# Predicted effects of side-chain edits in a minibinder for a HEPN domain-containing protein

The target was a bacterial HEPN domain-containing protein.

Target sequence: MGHHVFPQRPRRRHQNSVTSSEEAQALLAGAKKRLDYARSNHESEMYGPATSLAYYAVFYAAQAVIAHHRQSAKTHRGVQNLFWQLAVEGSDFPPETARIISTLETHRLKVDYTALIEVTKEDAAEAIHQAETFVKEVTAWFQRHRPT

Starting binder sequence: MDEERKKRASRFLSRFIDAMSEVMFEVQMEKDLSYEELEQLLDAKFDDLKEYSDLKDNPKVNKNIIKVIEAFKEDYKDVPVVVELLEKKIKEFE

Predicted complex (target, then binder):
């Protein structure tokens, strides 16, 4: 009996056994892992891959904040909008840093689907720098909002 | 020619990262995908990459692809259907 549509995102285990804090920390760890890979790809002159990984690092970190609030979004735009609502409008996340999500998504889509554009070393370095800034701010945001 | 091949390998790896990332985002959204449905979703995304089939035997490309798949396997380590699919996928690049 296959059922392909649910209104809610699947969890790693039964939802009662995974807290929003555990899910958020797993997503943030996934973001940091993608940053490590982005830097390694840049060092190997794989600038396109580095740029893609930088975006997904930001995407995972944004999802960590959303998961902390026990919410989820079904699209890239949904993640951007919900992050803005929860982190910027509802908290103290800097708006200029939050805009990195859309900046990197736009650059990634343009590069990945426009075969005539080569990602330069400098483009990839800027993408990584922006992703590092975003992930660092998400990390700091969690530190400011811990229950200690 | 070596530079052109490096650039093509870079484009392939970028496209692979994006395809895999999009599949796994869809998996996050759908609770009850069967192994067959997940496999079909993955295969559909990678069909657009068949123009790079000559790169599948490149050890440097394969090593990077395996690293990407391993990252997702860790993300979903508690979802056996996903782990099984990703382990099968890794064997394609070994």
């Amino acid at each position: 009996m296959g059922h392909h549509v649910f209104p809610q995102r699947p969890r790693r285990r039964h939802q009662n056994s995974v807290t929003s804090s555990e899910e958020a920390q797993a997503l943030l760890a996934g973001a940091k892992k993608r940053l490590d890979y982005a830097r390694s790809n840049h060092e190997s002159e794989m600038y396109g891959p580095a740029t893609s990984l930088a975006y997904y690092a930001v995407f995972y970190a944004a999802q960590a904040v959303i998961a902390h609030h026990r919410q989820s979004a079904k699209t890239h735009r949904g993640v951007q909008n919900l992050f803005w609502q929860l982190a910027v409008e509802g908290s103290d996340f800097p708006p200029e840093t939050a805009r990195i999500i859309s900046t990197l998504e736009t650059h990634r889509l343009k590069v990945d689907y426009t075969a005539l554009i080569e990602v330069t070393k400098e483009d990839a370095a800027e993408a990584i720098h922006q992703a590092e800034t975003f992930v660092k701010e998400v990390t700091a945001w969690f530190q400011r909002h811990r229950p200690t | 020619m070596d530079e052109e091949r490096k650039k093509r390998a870079s484009r392939f790896l970028s496209r692979f990262i994006d395809a895999m990332s999009e599949v796994m985002f869809e998996v996050q959204m759908e609770k009850d995908l069967s192994y067959e449905e997940l496999e079909q979703l993955l295969d559909a995304k990678f069909d657009d990459l068949k123009e790079y089939s000559d790169l599948k035997d490149n050890p440097k490309v394969n090593k990077n692809i395996i690293k990407v798949i391993e990252a997702f396997k860790e993300d979903y380590k508690d979802v056996p259907v996903v782990v099984e699919l990703l382990e099968k996928k890794i064997k394609e690049f070994e």

All structures and binding effects described here were computed, and none was measured experimentally.

## The first helix and its adjoining loop

Trial 1 introduced Ser21Asp, Gln28Leu and Asn62Pro, and the binder was predicted to bind far less readily than the starting design. Binder Ser21 had rested against target Tyr56, while Gln28 and Asn62 had contributed little contact. The variant could not be placed reliably on the target. A charge against the aromatic ring or a proline within the third helix could each have been responsible.

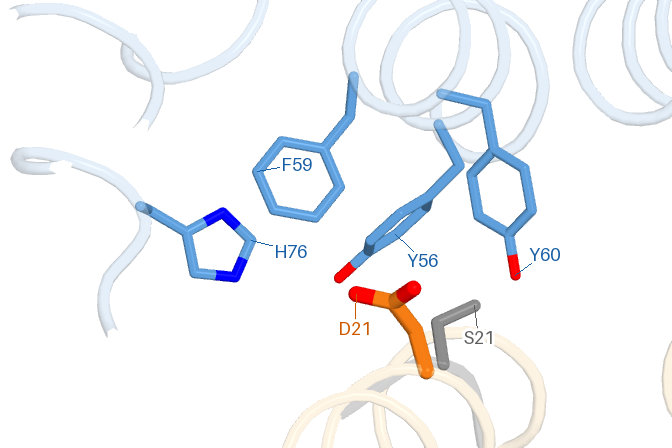
Ser21Asp is overlaid on the earlier pose near target Tyr56, Phe59, Tyr60 and His76, with the old side chain gray, the new one orange and target residues blue. Only one of the repeated predictions is pictured each time, with dashes for its possible hydrogen bonds; the text counts only contacts that most of the models share.

In trial 2, with Glu22Gln, Phe25Tyr and Glu37Gln, predicted recognition was poorer than in the parent, the best design so far. Binder Glu22 had hydrogen-bonded to target Tyr56 and His76, whereas the neutral glutamine held neither. Tyr25 bonded to the backbone of target Ala73 but lost the phenylalanine's packing against His76 and Val79, and the binder shifted. Binder position 37 remained outside the interface, making the other edits likelier causes.

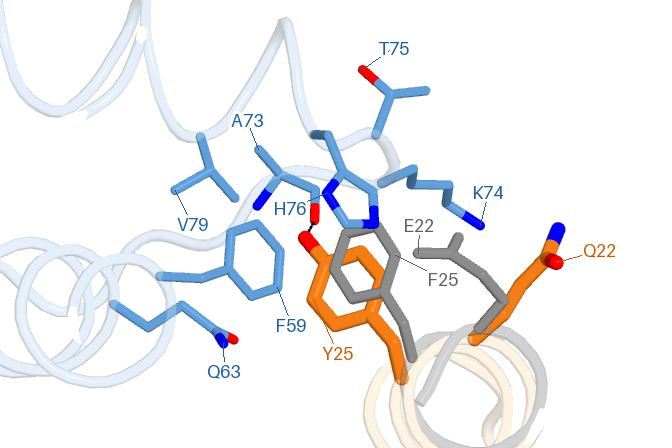
Phe25Tyr and Glu22Gln are shown with target Phe59, Ala73, Lys74, His76 and Val79.

Carrying Leu13Phe and Lys31Tyr, the binder of trial 3 was impaired in predicted binding. Phe13 covered the same target residues as the leucine, Met46 and Pro49, and Tyr31 settled against target Arg11. Elsewhere, binder Asp75 lost its hydrogen bond to target Tyr60, although the contacts did not reveal which edit mattered.

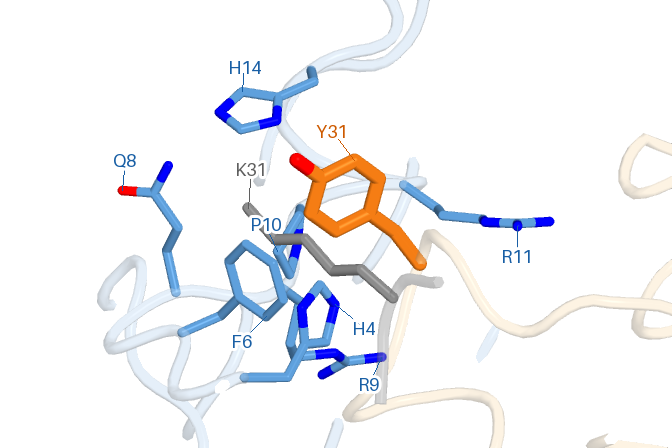
Lys31Tyr is shown near target Phe6, Pro10 and Arg11.

Trial 4 made Met29His and Lys31Arg, and the binder was expected to bind more readily. His29 preserved the methionine's packing against target Lys74, and its polar ring added a hydrogen bond to the backbone of Ala73. Arg31 found no lasting partner, so the histidine was the more plausible, though unproven, source of the gain. Both edits passed into the new parent.

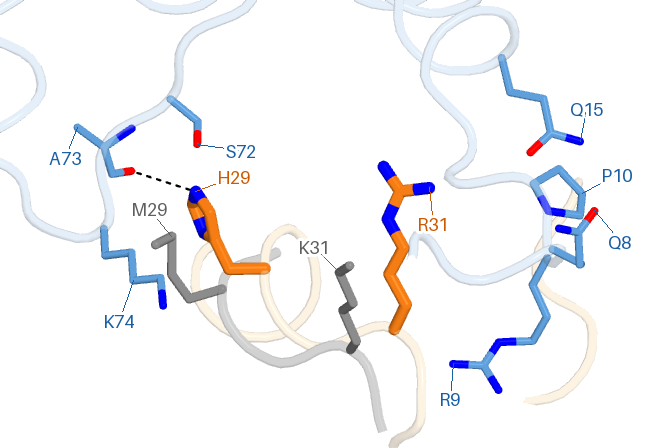
Met29His and Lys31Arg are shown with target Gln8, Arg9, Pro10, Ala73 and Lys74.

In trial 5, the Arg15Lys and Phe25Asn variant showed much poorer modelled recognition than this parent. Either residue at binder position 15 only grazed target Asp112. Phe25, however, had nestled among target Phe59, Gln63, Lys74, Thr75 and Val79. Asparagine retained packing only against Phe59, while hydrogen-bonding to Gln63 and the Lys74 backbone in a shifted pose. Polar bonds appeared to be a poor substitute for the ring's broad nonpolar surface.

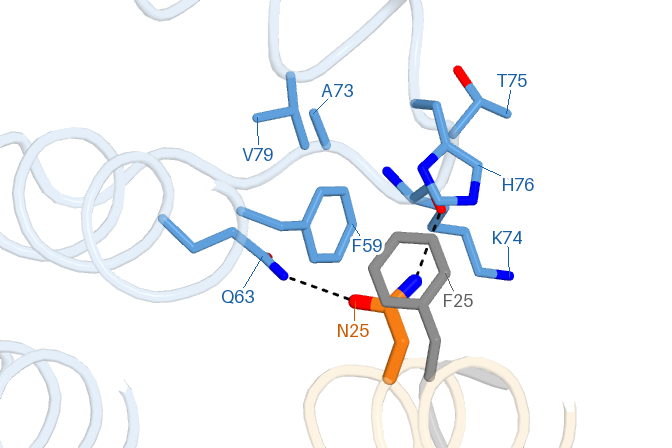
Phe25Asn is shown among target Phe59, Gln63, Lys74, Thr75 and Val79.

With Ser21Met and Glu22Met in trial 6, predicted binding was severely impaired. Met21 extended the serine's contact with target Tyr56 to include Tyr60, but Met22 could not reproduce the glutamate's hydrogen bonds to Tyr56 and His76. The added hydrophobic contact probably did not repay that loss, and the longer side chain at binder position 21 may also have been a burden.

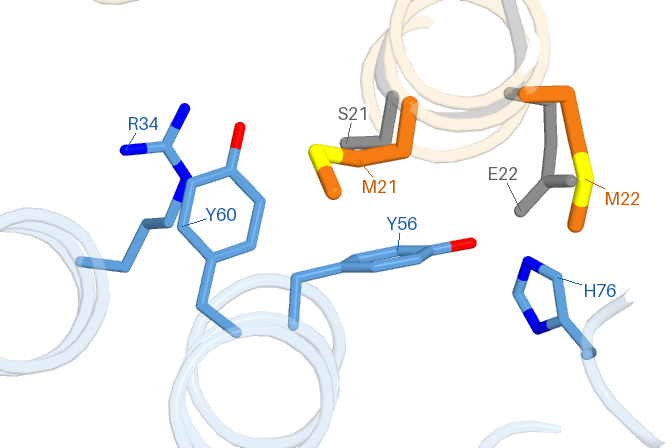
Ser21Met and Glu22Met are shown with target Arg34, Tyr56, Tyr60 and His76.

## The first and third helices along the target's helical face

Trial 7 paired Ser10Asp with Asp75Pro, and the binder was computed to bind far less readily. Where the serine had made only glancing contact, Asp10 bonded to the backbone of target Tyr47 and Gly48 and lay against Pro49. Pro75 forfeited the aspartate's salt bridge to target Arg34, and the pose moved. Losing this charge pair, perhaps with distortion of the helix by proline, was a plausible explanation.

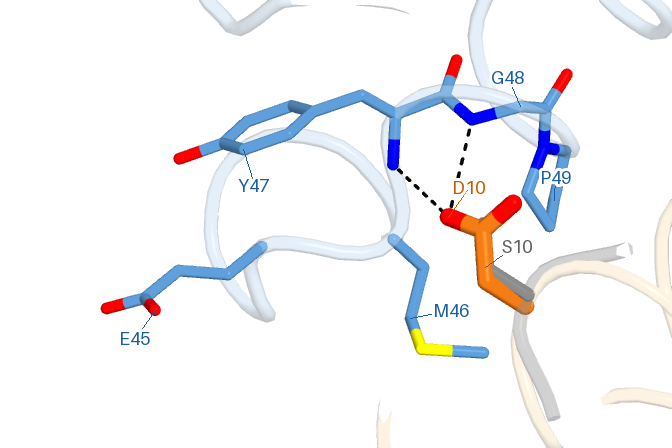
Ser10Asp is shown beside target Met46, Tyr47, Gly48 and Pro49.

In the Lys6Arg and Phe25Leu variant of trial 8, predicted recognition fell well below that of the parent. Arg6 kept the lysine's salt bridge to target Glu45. Leu25 still lay against target Phe59, Lys74 and Thr75 but no longer reached Gln63 or Val79. The binder shifted, and its Glu22 lost the bond to target Tyr56. This suggested that position 25 needed the size and shape of phenylalanine as well as its hydrophobicity.

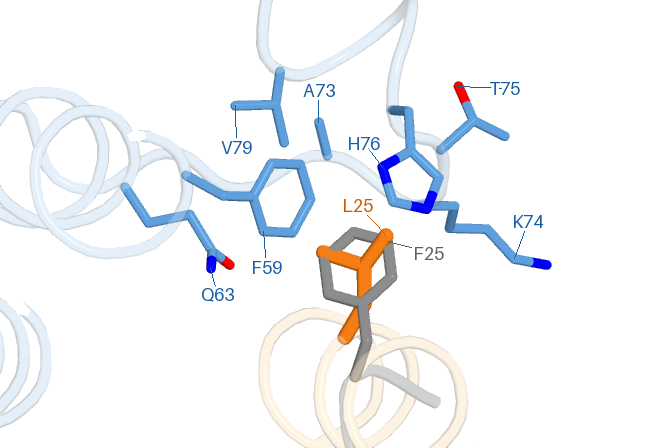
Phe25Leu is shown among target Phe59, Gln63, Lys74, Thr75 and Val79.

Carrying Lys6Leu and Ile17Val, the trial 9 binder was weaker in predicted binding. Leu6 exchanged the salt bridge to target Glu45 for packing against Met46. Ile17 had spanned target Pro49, Ser52, Leu53 and Tyr56, and valine, shorter by a carbon, fell short of Pro49. Either loss could have contributed.

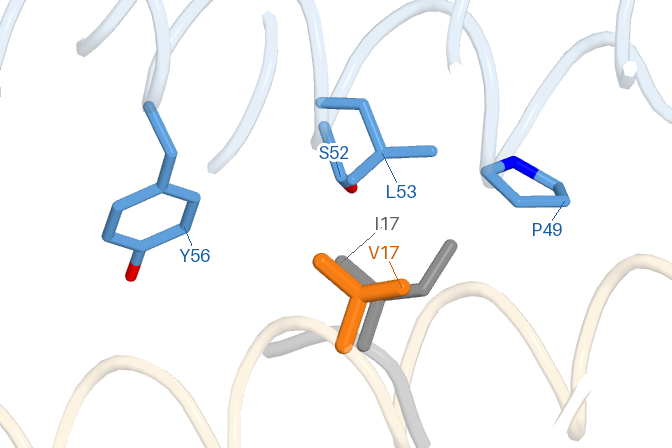
Ile17Val is shown against target Pro49, Ser52, Leu53 and Tyr56.

Trial 10 combined Arg15Ala with Ile17Val, and the binder was predicted to bind less readily. Alanine removed only a marginal contact with target Asp112, while Val17 lost both Pro49 and Tyr56 on the target. The recurring loss of Pro49 pointed to a need for isoleucine's reach, although the valine was never tested alone.

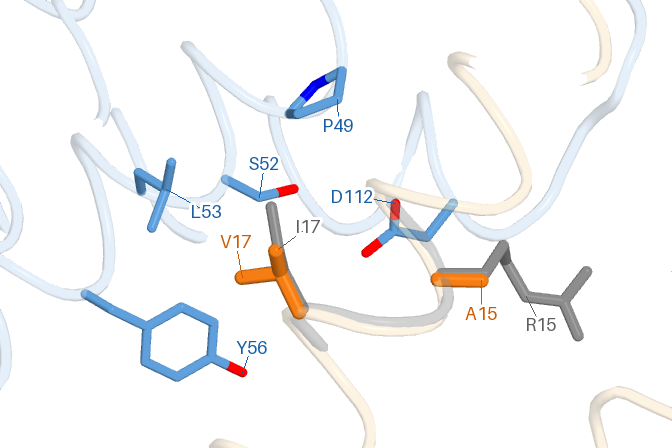
Ile17Val and Arg15Ala are shown with target Pro49, Ser52, Leu53, Tyr56 and Asp112.

In trial 11, the Arg11Glu, Phe72His and Val81Ile variant showed improved modelled recognition over the parent. Binder Phe72 had simply leaned on target Arg34, whereas His72 hydrogen-bonded to it, as an uncharged imidazole can with a guanidinium group. Neither Glu11 nor Ile81 held a steady contact. The new bond may explain the gain, but the pose also shifted and no edit was isolated. All three were carried forward.

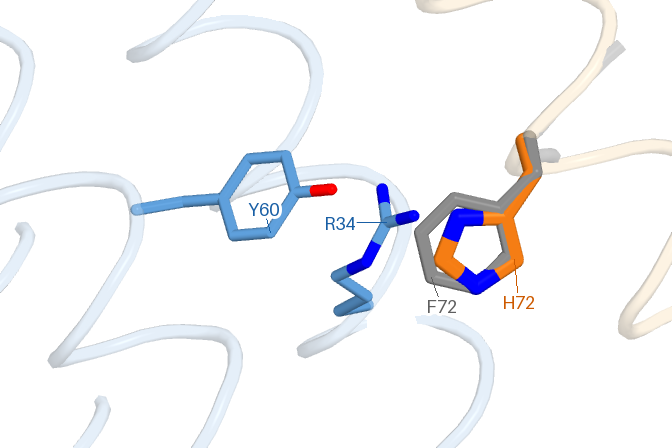
Phe72His is shown with target Arg34 and Tyr60.

## The centre and rim of the interface

With Asp18Trp and Ser21Tyr in trial 12, the binder was greatly impaired in predicted binding relative to the new parent. Binder Asp18 had formed a hydrogen bond to target Tyr56 and a salt bridge to Arg108, despite the like charge of nearby Asp112. Trp18 replaced these with packing against target Tyr55, His76, Arg108 and Asp112, while Tyr21 reached past Tyr56 to Tyr60 and bonded to Arg34. The pose shifted, suggesting that the large rings did not fit the original arrangement.

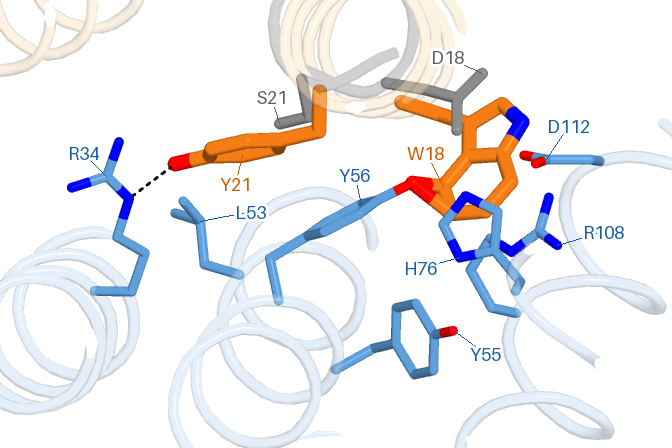
Asp18Trp and Ser21Tyr are shown with target Arg34, Tyr55, Tyr56, His76, Arg108 and Asp112.

Trial 13 introduced Phe25Tyr and Arg31Gln, and the binder was expected to bind much less readily. Gln31 removed a like-charge approach to target Arg11, along with the packing there. Tyr25 bonded to the target backbone from Ala73 to Thr75 but lost its packing against Gln63, Thr75 and Val79. In the shifted pose, binder Glu22 parted from target Tyr56 and His76. Accommodating the hydroxyl may thus have disrupted neighbouring interactions.

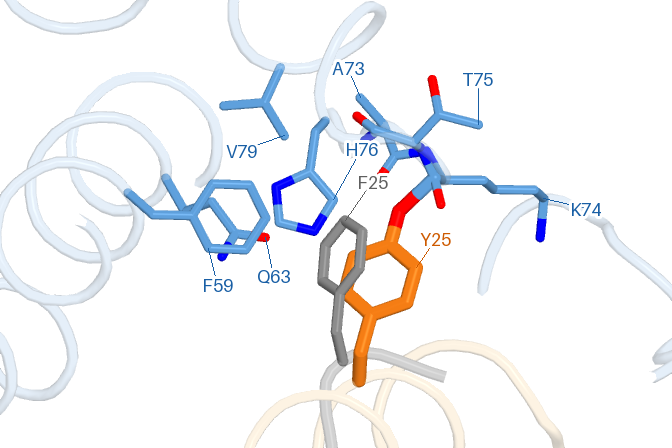
Phe25Tyr is shown among target Phe59, Gln63, Ala73, Lys74, Thr75 and Val79.

In the trial 14 variant, with Ser10Leu, His29Trp and Glu30Val, predicted recognition was far poorer. Trp29 spread over target Ser72, Ala73 and Lys74 without the histidine's backbone hydrogen bond. Leu10 touched target Met46 as serine had, and binder position 30 remained peripheral. The binder moved, separating its Lys6 from target Glu45 and its Leu13 from Met46. Added bulk at either end of the first helix may have unseated it.

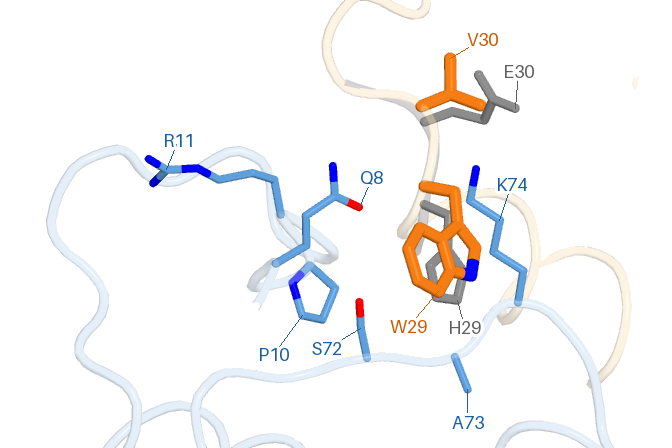
His29Trp and Glu30Val are shown with target Pro10, Arg11, Ser72, Ala73 and Lys74.

Carrying Gln28Arg and Lys60Phe, the binder of trial 15 was improved in predicted binding. Arg28 traded the glutamine's hydrogen bond to target Gln63 for a salt bridge to Glu23, with its long side chain lying against Leu27. Binder Lys60 had lacked a steady partner, whereas Phe60 packed against target Ser44 and Met46. Both edits extended the rim with complementary chemistry, so either could have helped, and both entered the parent.

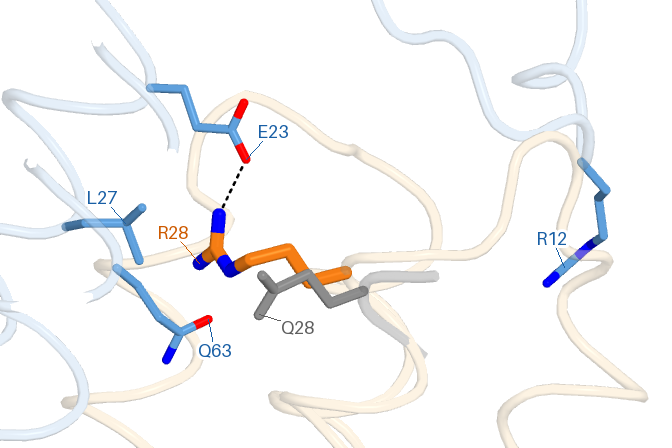
Gln28Arg is shown with target Arg12, Glu23, Leu27 and Gln63.

Trial 16 made Lys7Val, Ser14Leu and Ala71Glu, and the binder was predicted to bind far less readily. Val7 lost the lysine's salt bridge to target Glu118, and Glu71 lost the alanine's packing against target Tyr37. Binder Ser14 had only skimmed the target near Pro49, whereas Leu14 pressed against Ser52, Tyr55, Tyr56 and Arg108 in a different pose. Crowding by leucine and the lost peripheral contacts could both have played a part.

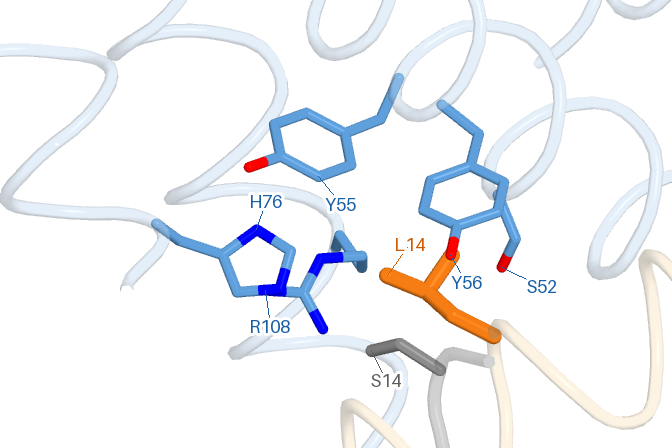
Ser14Leu is shown with target Ser52, Tyr55, Tyr56, His76 and Arg108, with the earlier binder overlaid on the variant's pose.

## The interface as a whole

The best design came from trial 15 and carried Arg11Glu, Gln28Arg, Met29His, Lys31Arg, Lys60Phe, Phe72His and Val81Ile. Its predicted binding was far better than that of the starting design, and its interface was modelled with confidence.

Final binder sequence: MDEERKKRASEFLSRFIDAMSEVMFEVRHERDLSYEELEQLLDAKFDDLKEYSDLKDNPFVNKNIIKVIEAHKEDYKDVPIVVELLEKKIKEFE

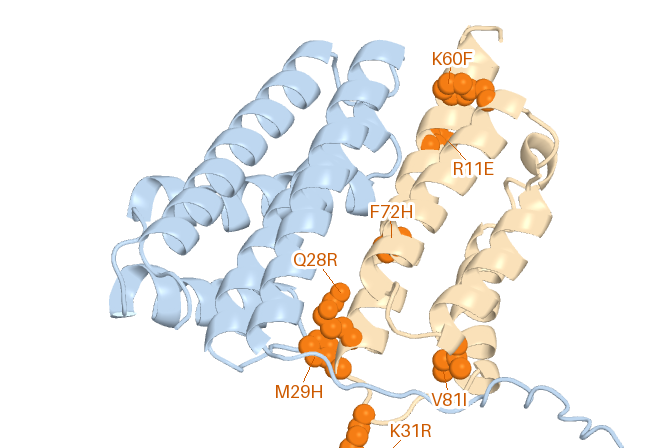
The final complex is shown with the target pale blue, the binder pale orange and side chains that differ from the start as orange spheres.

Because edits were always made in groups, the preferences at individual positions remained inferences. The predictions favored a closely fitted first helix, with binder Leu13 on target Met46 and Pro49, Ile17 on Pro49, Leu53 and Tyr56, a small Ser21 against Tyr56, and Glu22 bonded to Tyr56 and His76. Binder position 25 was best served by phenylalanine, as every replacement lost target Val79 and accompanied a shifted pose.

Around this core, the predictions favored complementary partners: positive residues at binder positions 6, 7 and 28 for target Glu45, Glu118 and Glu23, histidine at 29 for the Ala73 backbone, and His72 and Asp75 for Arg34. Nonpolar residues suited binder position 60, against target Ser44 and Met46, and position 71, against Tyr37. The predictions disfavored variants that enlarged the binder's serines at 10, 14 or 21, shortened Ile17, replaced Phe25, removed the carboxylates at 18, 22 or 75, or placed proline in the third helix.